The target is a sigma factor-like helix-turn-helix DNA-binding protein from Ruminococcus.

Target sequence: MTLEQMETSAWLNRAFYKDKKVRALRSLLERDRARAQGLTVNHGGVDKGRSDSRGNGVEAAMQICAETSEAYDKALCEYNAMRREVSQVINGMRDDELEAIFIYRYLDGLSMEEIAERMHYDRSTIQRKHKAGLEKVATQCNTMPLHATAQV

Starting minibinder sequence: SIKDLKEEFIEFYSQPAPLDKRIRAAELFRDMIKLEEVYIKQLRAESPSEEVEEALEISEELKQMNADMEQELAEEEAANQ

Folding the sequences together gives this model.
């Protein structure tokens, strides 16, 4: 790839990597909720000798849940915005084959080999078409600058 | 994928280019390698496998290749002053 193609590809990748952060936060939130629920269930049984610490432990677990839930909601909102922008750029190519390759590559996160298998092409053919698509995206964006966001 | 990223790294640096473009490319590769590493580590946490461990090894190799390139380019830049 040329440097311009790499810049374009890096911008297109941002939705996929944001999705990975969203999934990690969702998994963390599920674990936080399970821990808080476990404290509630365990405290509902026979006296375990530290009933005074029960409320503090549950309150702390609930606060962690709230913090993780807020981070998850923010990341999800950012992901949805990034995904929409990337999808609009992909659809703007107006080429069904290139759009499919770019959806697989930048939204589904498939490798070039996996895309080639799905589309019944050689891997080298997908690479060539991908480079042509990057040039088309770069040309399309000359009328509207790509957003370079460092939002994590 | 990290394998695709390694292939692009090798391809880019196999061709002559101006120093400023080679420096910028190394910065882009550094950022992309970091993001791929985060993704691979998430996959390992969710679904450990031999394939994920291989991907981490390739990620460490590519990270070192990029660091070596960045050092080489910094030395070349200093020599041109």
């Amino acid at each position: 790839m040329t440097l311009e193609q790499m810049e374009t590809s890096a911008w297109l990748n941002r939705a996929f990597y944001k999705d990975k952060k969203v999934r990690a936060l969702r998994s963390l939130l599920e674990r936080d909720r399970a821990r808080a629920q476990g404290l509630t269930v365990n405290h509902g049984g026979v006296d375990k000798g530290r009933s005074d610490s029960r409320g503090n432990g549950v309150e702390a677990a609930m606060q962690i849940c709230a913090e993780t839930s807020e981070a998850y909601d923010k990341a999800l909102c950012e992901y949805n915005a990034m995904r929409r922008e990337v999808s609009q750029v992909i659809n703007g190519m107006r080429d069904d084959e290139l759009e499919a390759i770019f959806i697989y590559r930048y939204l589904d996160g498939l490798s070039m080999e996996e895309i080639a298998e799905r589309m019944h092409y050689d891997r080298s053919t997908i690479q060539r078409k991908h480079k042509a698509g990057l040039e088309k995206v770069a040309t399309q964006c000359n009328t509207m600058p790509l957003h370079a966001t460092a939002q994590v | 994928s990290i394998k695709d990223l390694k292939e692009e790294f090798i391809e880019f640096y196999s061709q002559p280019a101006p120093l400023d473009k080679r420096i910028r490319a190394a910065e882009l590769f550094r950022d992309m390698i970091k993001l791929e590493e985060v993704y691979i580590k998430q996959l390992r946490a969710e679904s450990p496998s031999e394939e994920v461990e291989e991907a981490l090894e390739i990620s460490e190799e590519l990270k070192q290749m990029n660091a070596d390139m960045e050092q080489e380019l910094a030395e070349e830049e200093a020599a041109n002053q």

All structures and binding outcomes described here are computed predictions, not measurements.

## Variant 1

Predicted engagement of the target intensifies with D4E, Y13F and A17V. In the binder's first helix, E4 keeps the hydrogen bond that D4 makes to the backbone of target M112. The longer acid trades a salt bridge with target R123 for one with R105, and rests against S111. Positions 13 and 17 make no steady target contact, and no single mutation can be credited. This variant becomes the reference, the design on which further mutations are made.

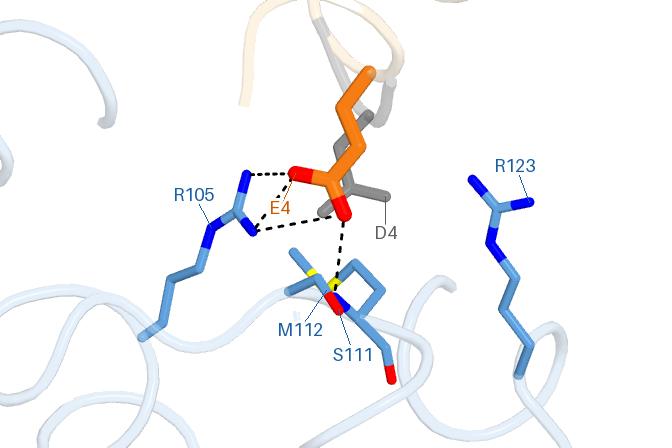
D4E is shown near target R105, S111, M112 and R123, with the old side chain gray, the new one orange and target residues blue. In every panel, a dashed line is a polar contact in that particular model; only those that persist from model to model count as bonds in the text.

## Variant 2

Note on E4D, M32H, L35K and A45E: predicted binding goes up. D4 regains its salt bridge with target R123. In the second helix, M32 only grazes target A10, whereas H32 lies against target Y17 and hydrogen bonds to it. Histidine suits both the ring and the hydroxyl of tyrosine, which may contribute to the gain. K35 touches Y17 as L35 does, and E45 has no lasting target contact. All four mutations enter the reference.

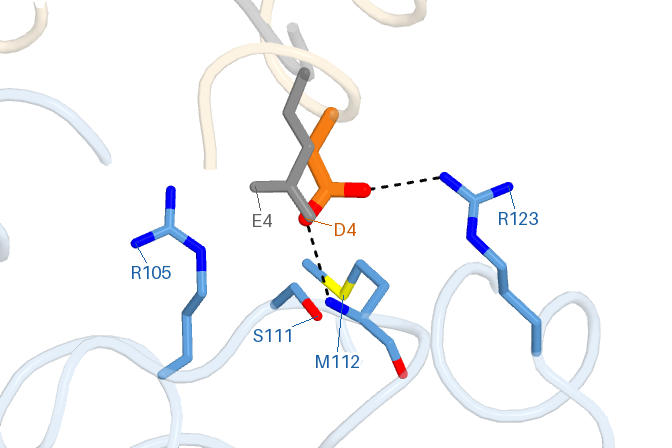
E4D is shown with target R105, S111, M112 and R123.

## Variant 3

When you put D20Y, R24S and A25L into the second helix, predicted affinity falls sharply. The binder can no longer be placed reliably, so only the old contacts offer clues. R24 lies against target L3 and pairs with target E7, while A25 touches target M6. Serine cannot supply that salt bridge, and leucine may crowd a space that fits alanine. The reference stands.

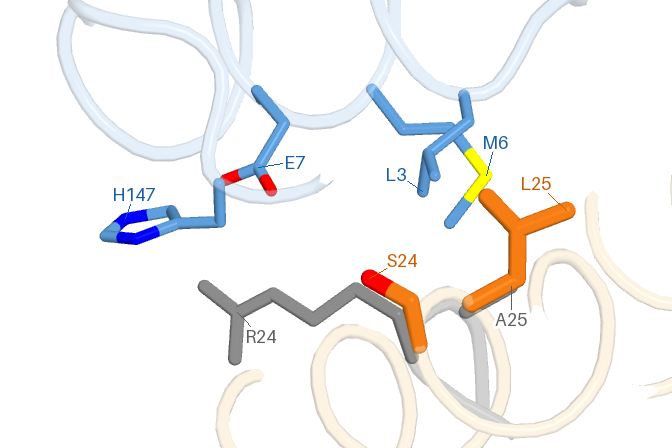
R24S and A25L are overlaid on the reference pose beside target L3, M6, E7 and H147.

## Variant 4

The binder is changed by D4L, E8A, F12V and F29M. What follows for predicted binding is severe impairment, with no dependable model of the complex. Leucine removes the charge that pairs D4 with target R123. In the reference, which is retained, E8, F12 and F29 together cover target M1, L3 and M6, and smaller or more flexible side chains probably cover this nonpolar patch less well.

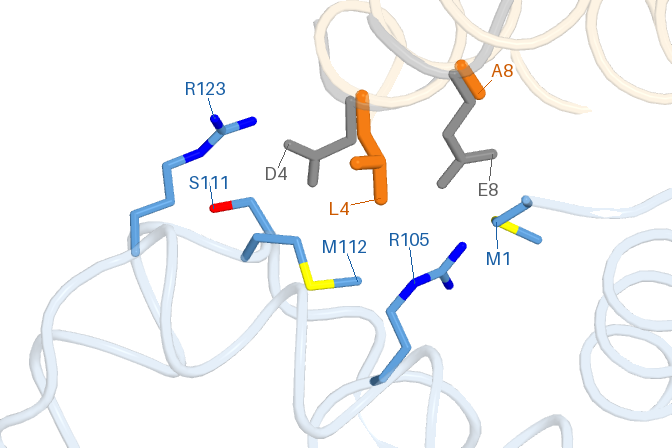
D4L and E8A are overlaid on the reference pose near target M1, R105, M112 and R123.

## Variant 5

The R24V, H32S and Y39W mutations are expected to leave the binder much less able to bind the target. V24 still touches target L3 but loses the salt bridge to target E7. S32 gives up target Y17, and W39 keeps target K20 but not F16. The binder also shifts position, plausibly because its hold loosens all along the second helix. None of these mutations is kept.

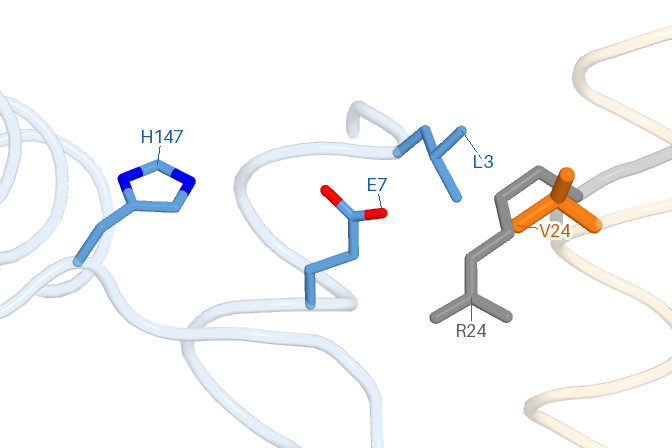
R24V is shown with target L3, E7 and H147.

## Variant 6

Modelled engagement by the E7R, E11S and R24Y variant wanes greatly, and its placement is uncertain. In the reference, binder E7, E11 and R24 form salt bridges with target R123, K131 and E7, respectively. Each mutation removes a complementary charge, and R7 could also repel target R123. The reference is unchanged.

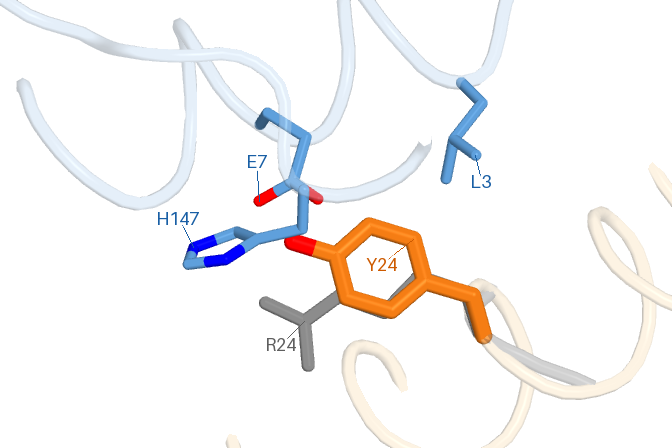
R24Y is overlaid on the reference pose near target L3, E7 and H147.

## Variant 7

Note on D4Y, R24Q, F29Y and Q42M: computed binding goes down steeply. No trustworthy pose emerges, but Y4 and Q24 lack the charges that pair with target R123 and E7, and Y29 adds a hydroxyl where F29 meets target M6. Q42 only brushes target K20, so its replacement may matter less. The variant is discarded.

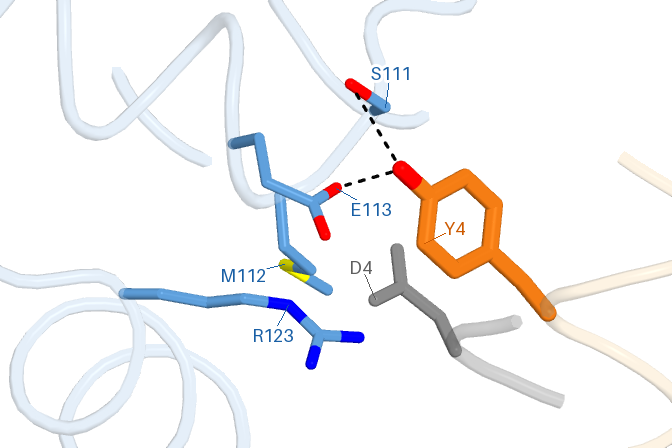
D4Y is shown with target S111, M112, E113 and R123.

## Variant 8

When you put D4E, E8D, D20Q and H32Y into the binder, predicted affinity falls a long way. E4 again pairs with target R105, the shorter D8 scarcely reaches target M1, and Q20 has no steady partner. Y32 lies against target A10 and Y17, exchanging the hydrogen bond to Y17 for bonds to N13 and the backbone of S9 and A10.

Elsewhere, binder E7 loses its hydrogen bond to target Q127, and A25 loses target M6. The new contacts may therefore come at the expense of the wider fit. The reference stays.

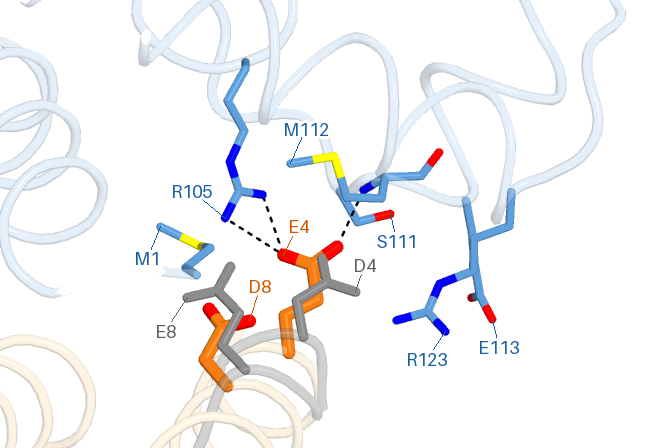
D4E and E8D are shown with target M1, R105, S111, M112 and R123.

## Variant 9

The binder is changed by E7A, R24L, F29Y and E36D. A large impairment of predicted binding follows, and the bound arrangement is unresolved. A7 and L24 cannot form salt bridges with target R123 and E7. Y29 makes the ring beside target M6 more polar, and D36 may be too short for the hydrogen bond that E36 makes to target Y17. Nothing is carried forward.

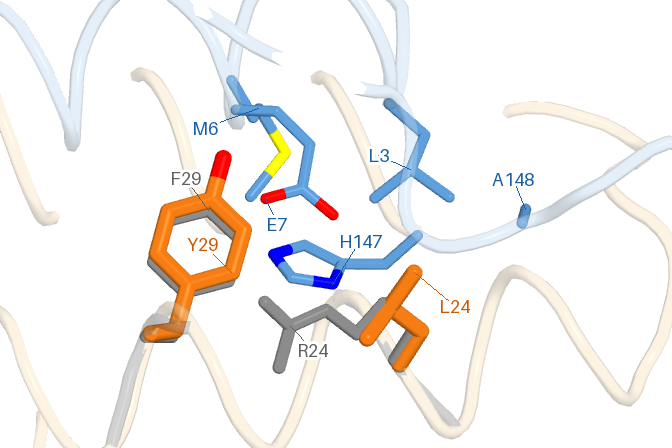
R24L and F29Y are overlaid on the reference pose near target L3, M6 and E7.

## Variant 10

The V17A, H32Q, K35L and M69K mutations are predicted to leave the binder about as able to bind the target as before. Q32 leaves target Y17 but touches A10 and hydrogen bonds to N13, which may compensate. L35 meets target Y17 as K35 does, suggesting that this contact needs no charge. Binder A25 loses target M6, and positions 17 and 69 remain without steady contacts. The reference is kept.

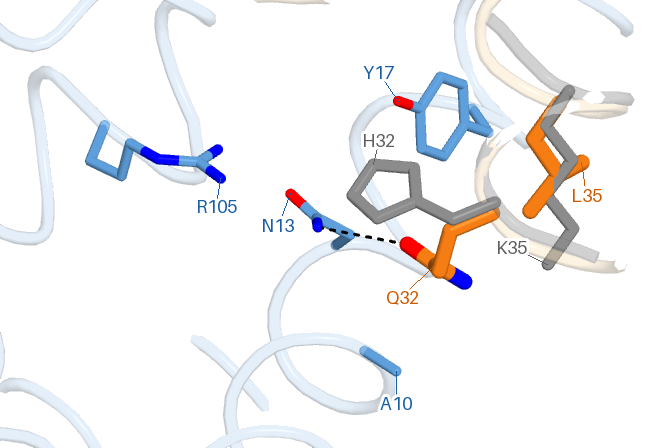
H32Q and K35L are shown with target A10, N13, Y17 and R105.

## Variant 11

Predicted engagement by the S1N, V38T, N66L and A67E variant intensifies. At the binder's amino terminus, N1 keeps the contact of S1 with target S111 and adds a hydrogen bond to the backbone of G109. Nearby, D4 gains packing against target R105 and S111 and a salt bridge with R105. The other mutated positions have no steady target contact, so N1 is the likeliest contributor, although it is not tested alone. This variant becomes the reference.

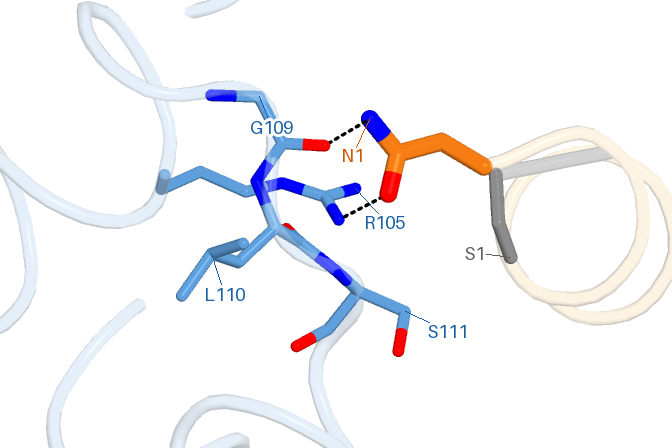
S1N is shown with target R105, G109, L110 and S111.

## Variant 12

Note on D4A, E7Q, E11L and L28F: predicted binding goes far down, and the complex cannot be modelled with confidence. The first helix loses acids that pair with target R105, R123 and K131. L28 fits against target M6 and E7, where a rigid phenyl ring may be too bulky. The mutations are dropped.

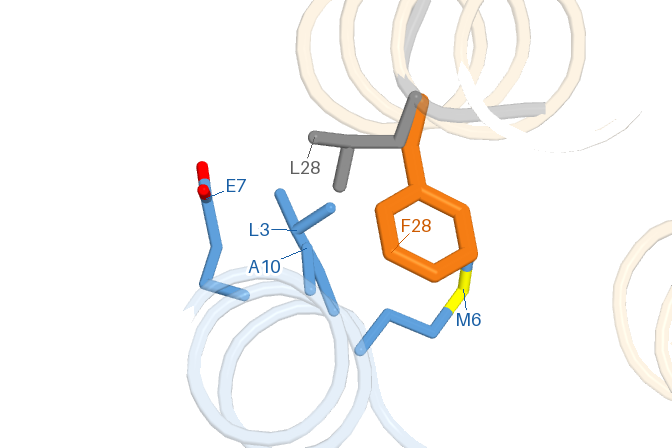
L28F is overlaid on the reference pose beside target L3, M6, E7 and A10.

## Variant 13

When you put E11R, F12N, K21R and K35N into the binder, expected affinity falls heavily. R11 sets a positive charge near target K131, in place of a salt bridge. Unlike F12, which packs against target L3 and M6, the small, polar N12 only skims M1 and M6. Binder E8 also loses a salt bridge with target R105, and D4 its packing there. R21 gains a salt bridge with target E4 and N35 still touches target Y17, but these apparently cannot compensate. The reference holds.

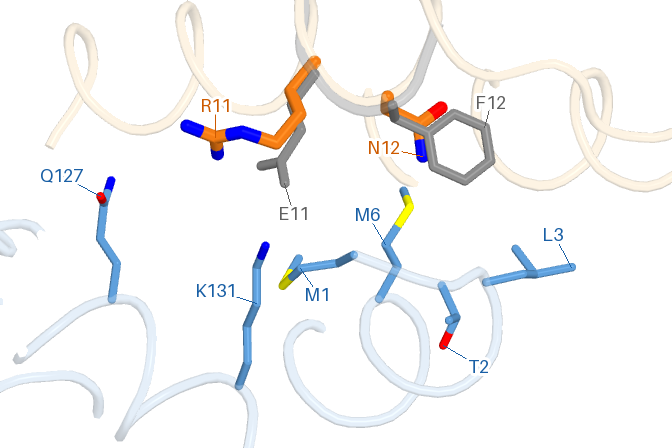
F12N and E11R are shown with target M1, L3, M6, Q127 and K131.

## Variant 14

The binder is changed by E7L, R24Q and F29H. What follows for computed binding is major impairment, without a reliable pose. The charges facing target R123 and E7 are removed, and histidine, though aromatic, is probably a poorer partner than phenylalanine for the nonpolar target M6. The variant is set aside.

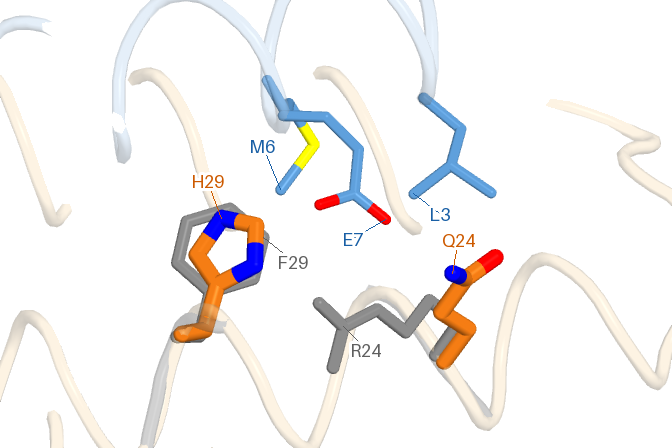
R24Q and F29H are overlaid on the reference pose near target L3, M6 and E7.

## Variant 15

The N1S, F13E, H32M and L66N mutations are expected to leave the binder far less able to bind the target. S1 and M32 lose the hydrogen bonds to target G109 and Y17, retaining only glancing contacts, and binder D4 and E8 no longer pair with target R105. Positions 13 and 66 make no steady target contact, so any effect of theirs, perhaps on the binder's fold, is not explained by the interface. The reference remains.

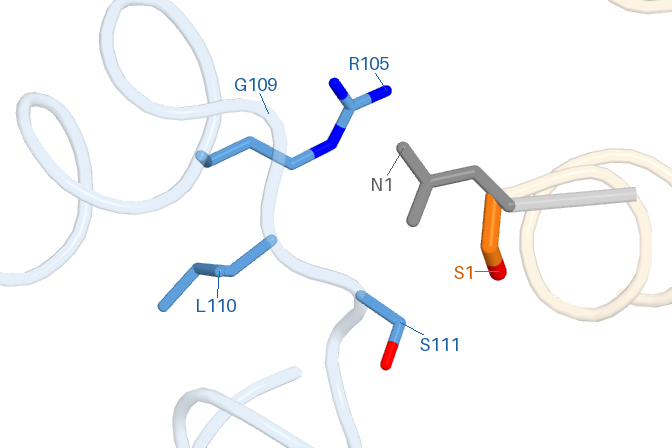
N1S is shown with target R105, G109, L110 and S111.

## Variant 16

Modelled engagement by the D4F, L28Q and Y39F variant wanes drastically, leaving its position in doubt. F4 cannot form salt bridges with target R105 and R123, and Q28 brings a polar amide to the site beside target M6. F39 retains the ring that meets target F16 and K20, so it may be the mildest change. None is adopted.

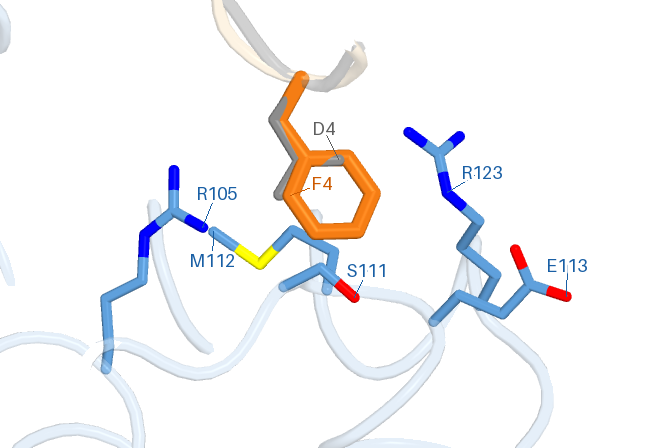
D4F is overlaid on the reference pose near target R105, S111, M112 and R123.

## Variant 17

Note on E11R, A25D, K35L and E36K: predicted binding goes down sharply, and no convincing complex results. Judging from the old contacts, R11 could repel target K131, D25 would press a charge against target M6, and K36 may lose the hydrogen bond to target Y17. L35, tolerated in variant 10, is a less likely cause. The reference is retained.

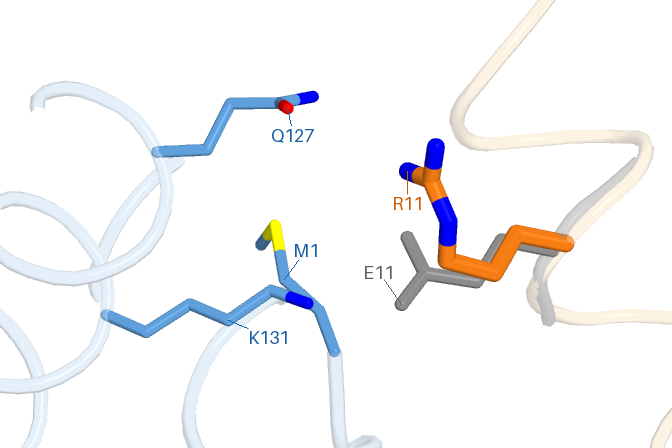
E11R is overlaid on the reference pose beside target M1, Q127 and K131.

## What the target wants from a binder

The best design is variant 11, which is predicted to bind far better than the start, through a confidently modelled interface. It carries S1N, Y13F, A17V, M32H, L35K, V38T, A45E, N66L and A67E.

Final sequence: NIKDLKEEFIEFFSQPVPLDKRIRAAELFRDHIKKEETYIKQLREESPSEEVEEALEISEELKQMLEDMEQELAEEEAANQ

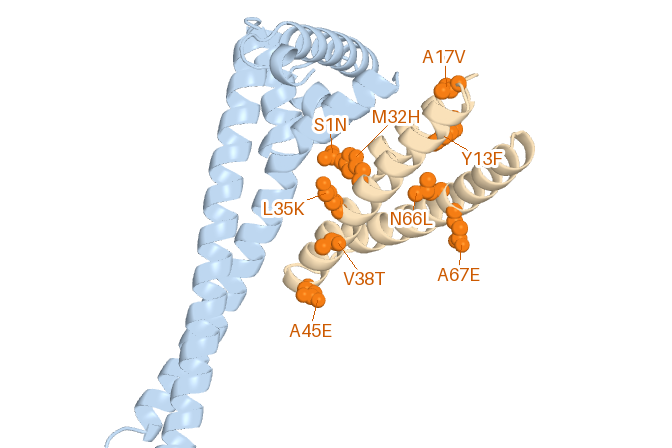
The final complex is shown with the target pale blue, the binder pale orange and side chains that differ from the start as orange spheres.

The predictions favor an acidic face on the binder's first helix, with D4, E7, E8 and E11 meeting target R105, R123 and K131, and N1 bonding to the nearby target backbone. They also favor nonpolar F12, L28 and F29 and a small A25 around target L3 and M6, flanked by a positive R24 that pairs with target E7.

Farther along the second helix, the favored arrangement surrounds target Y17 with hydrogen bonds from H32 and E36 and packing from lysine or leucine at position 35, while Y39 covers target F16 and K20. Glutamine appears to be a workable alternative at position 32.

The predictions disfavor removing or reversing the paired charges, adding polar groups against target M6, and greatly altering side-chain size in that patch. Because every variant combines mutations, these preferences are better supported for each patch than for any single residue.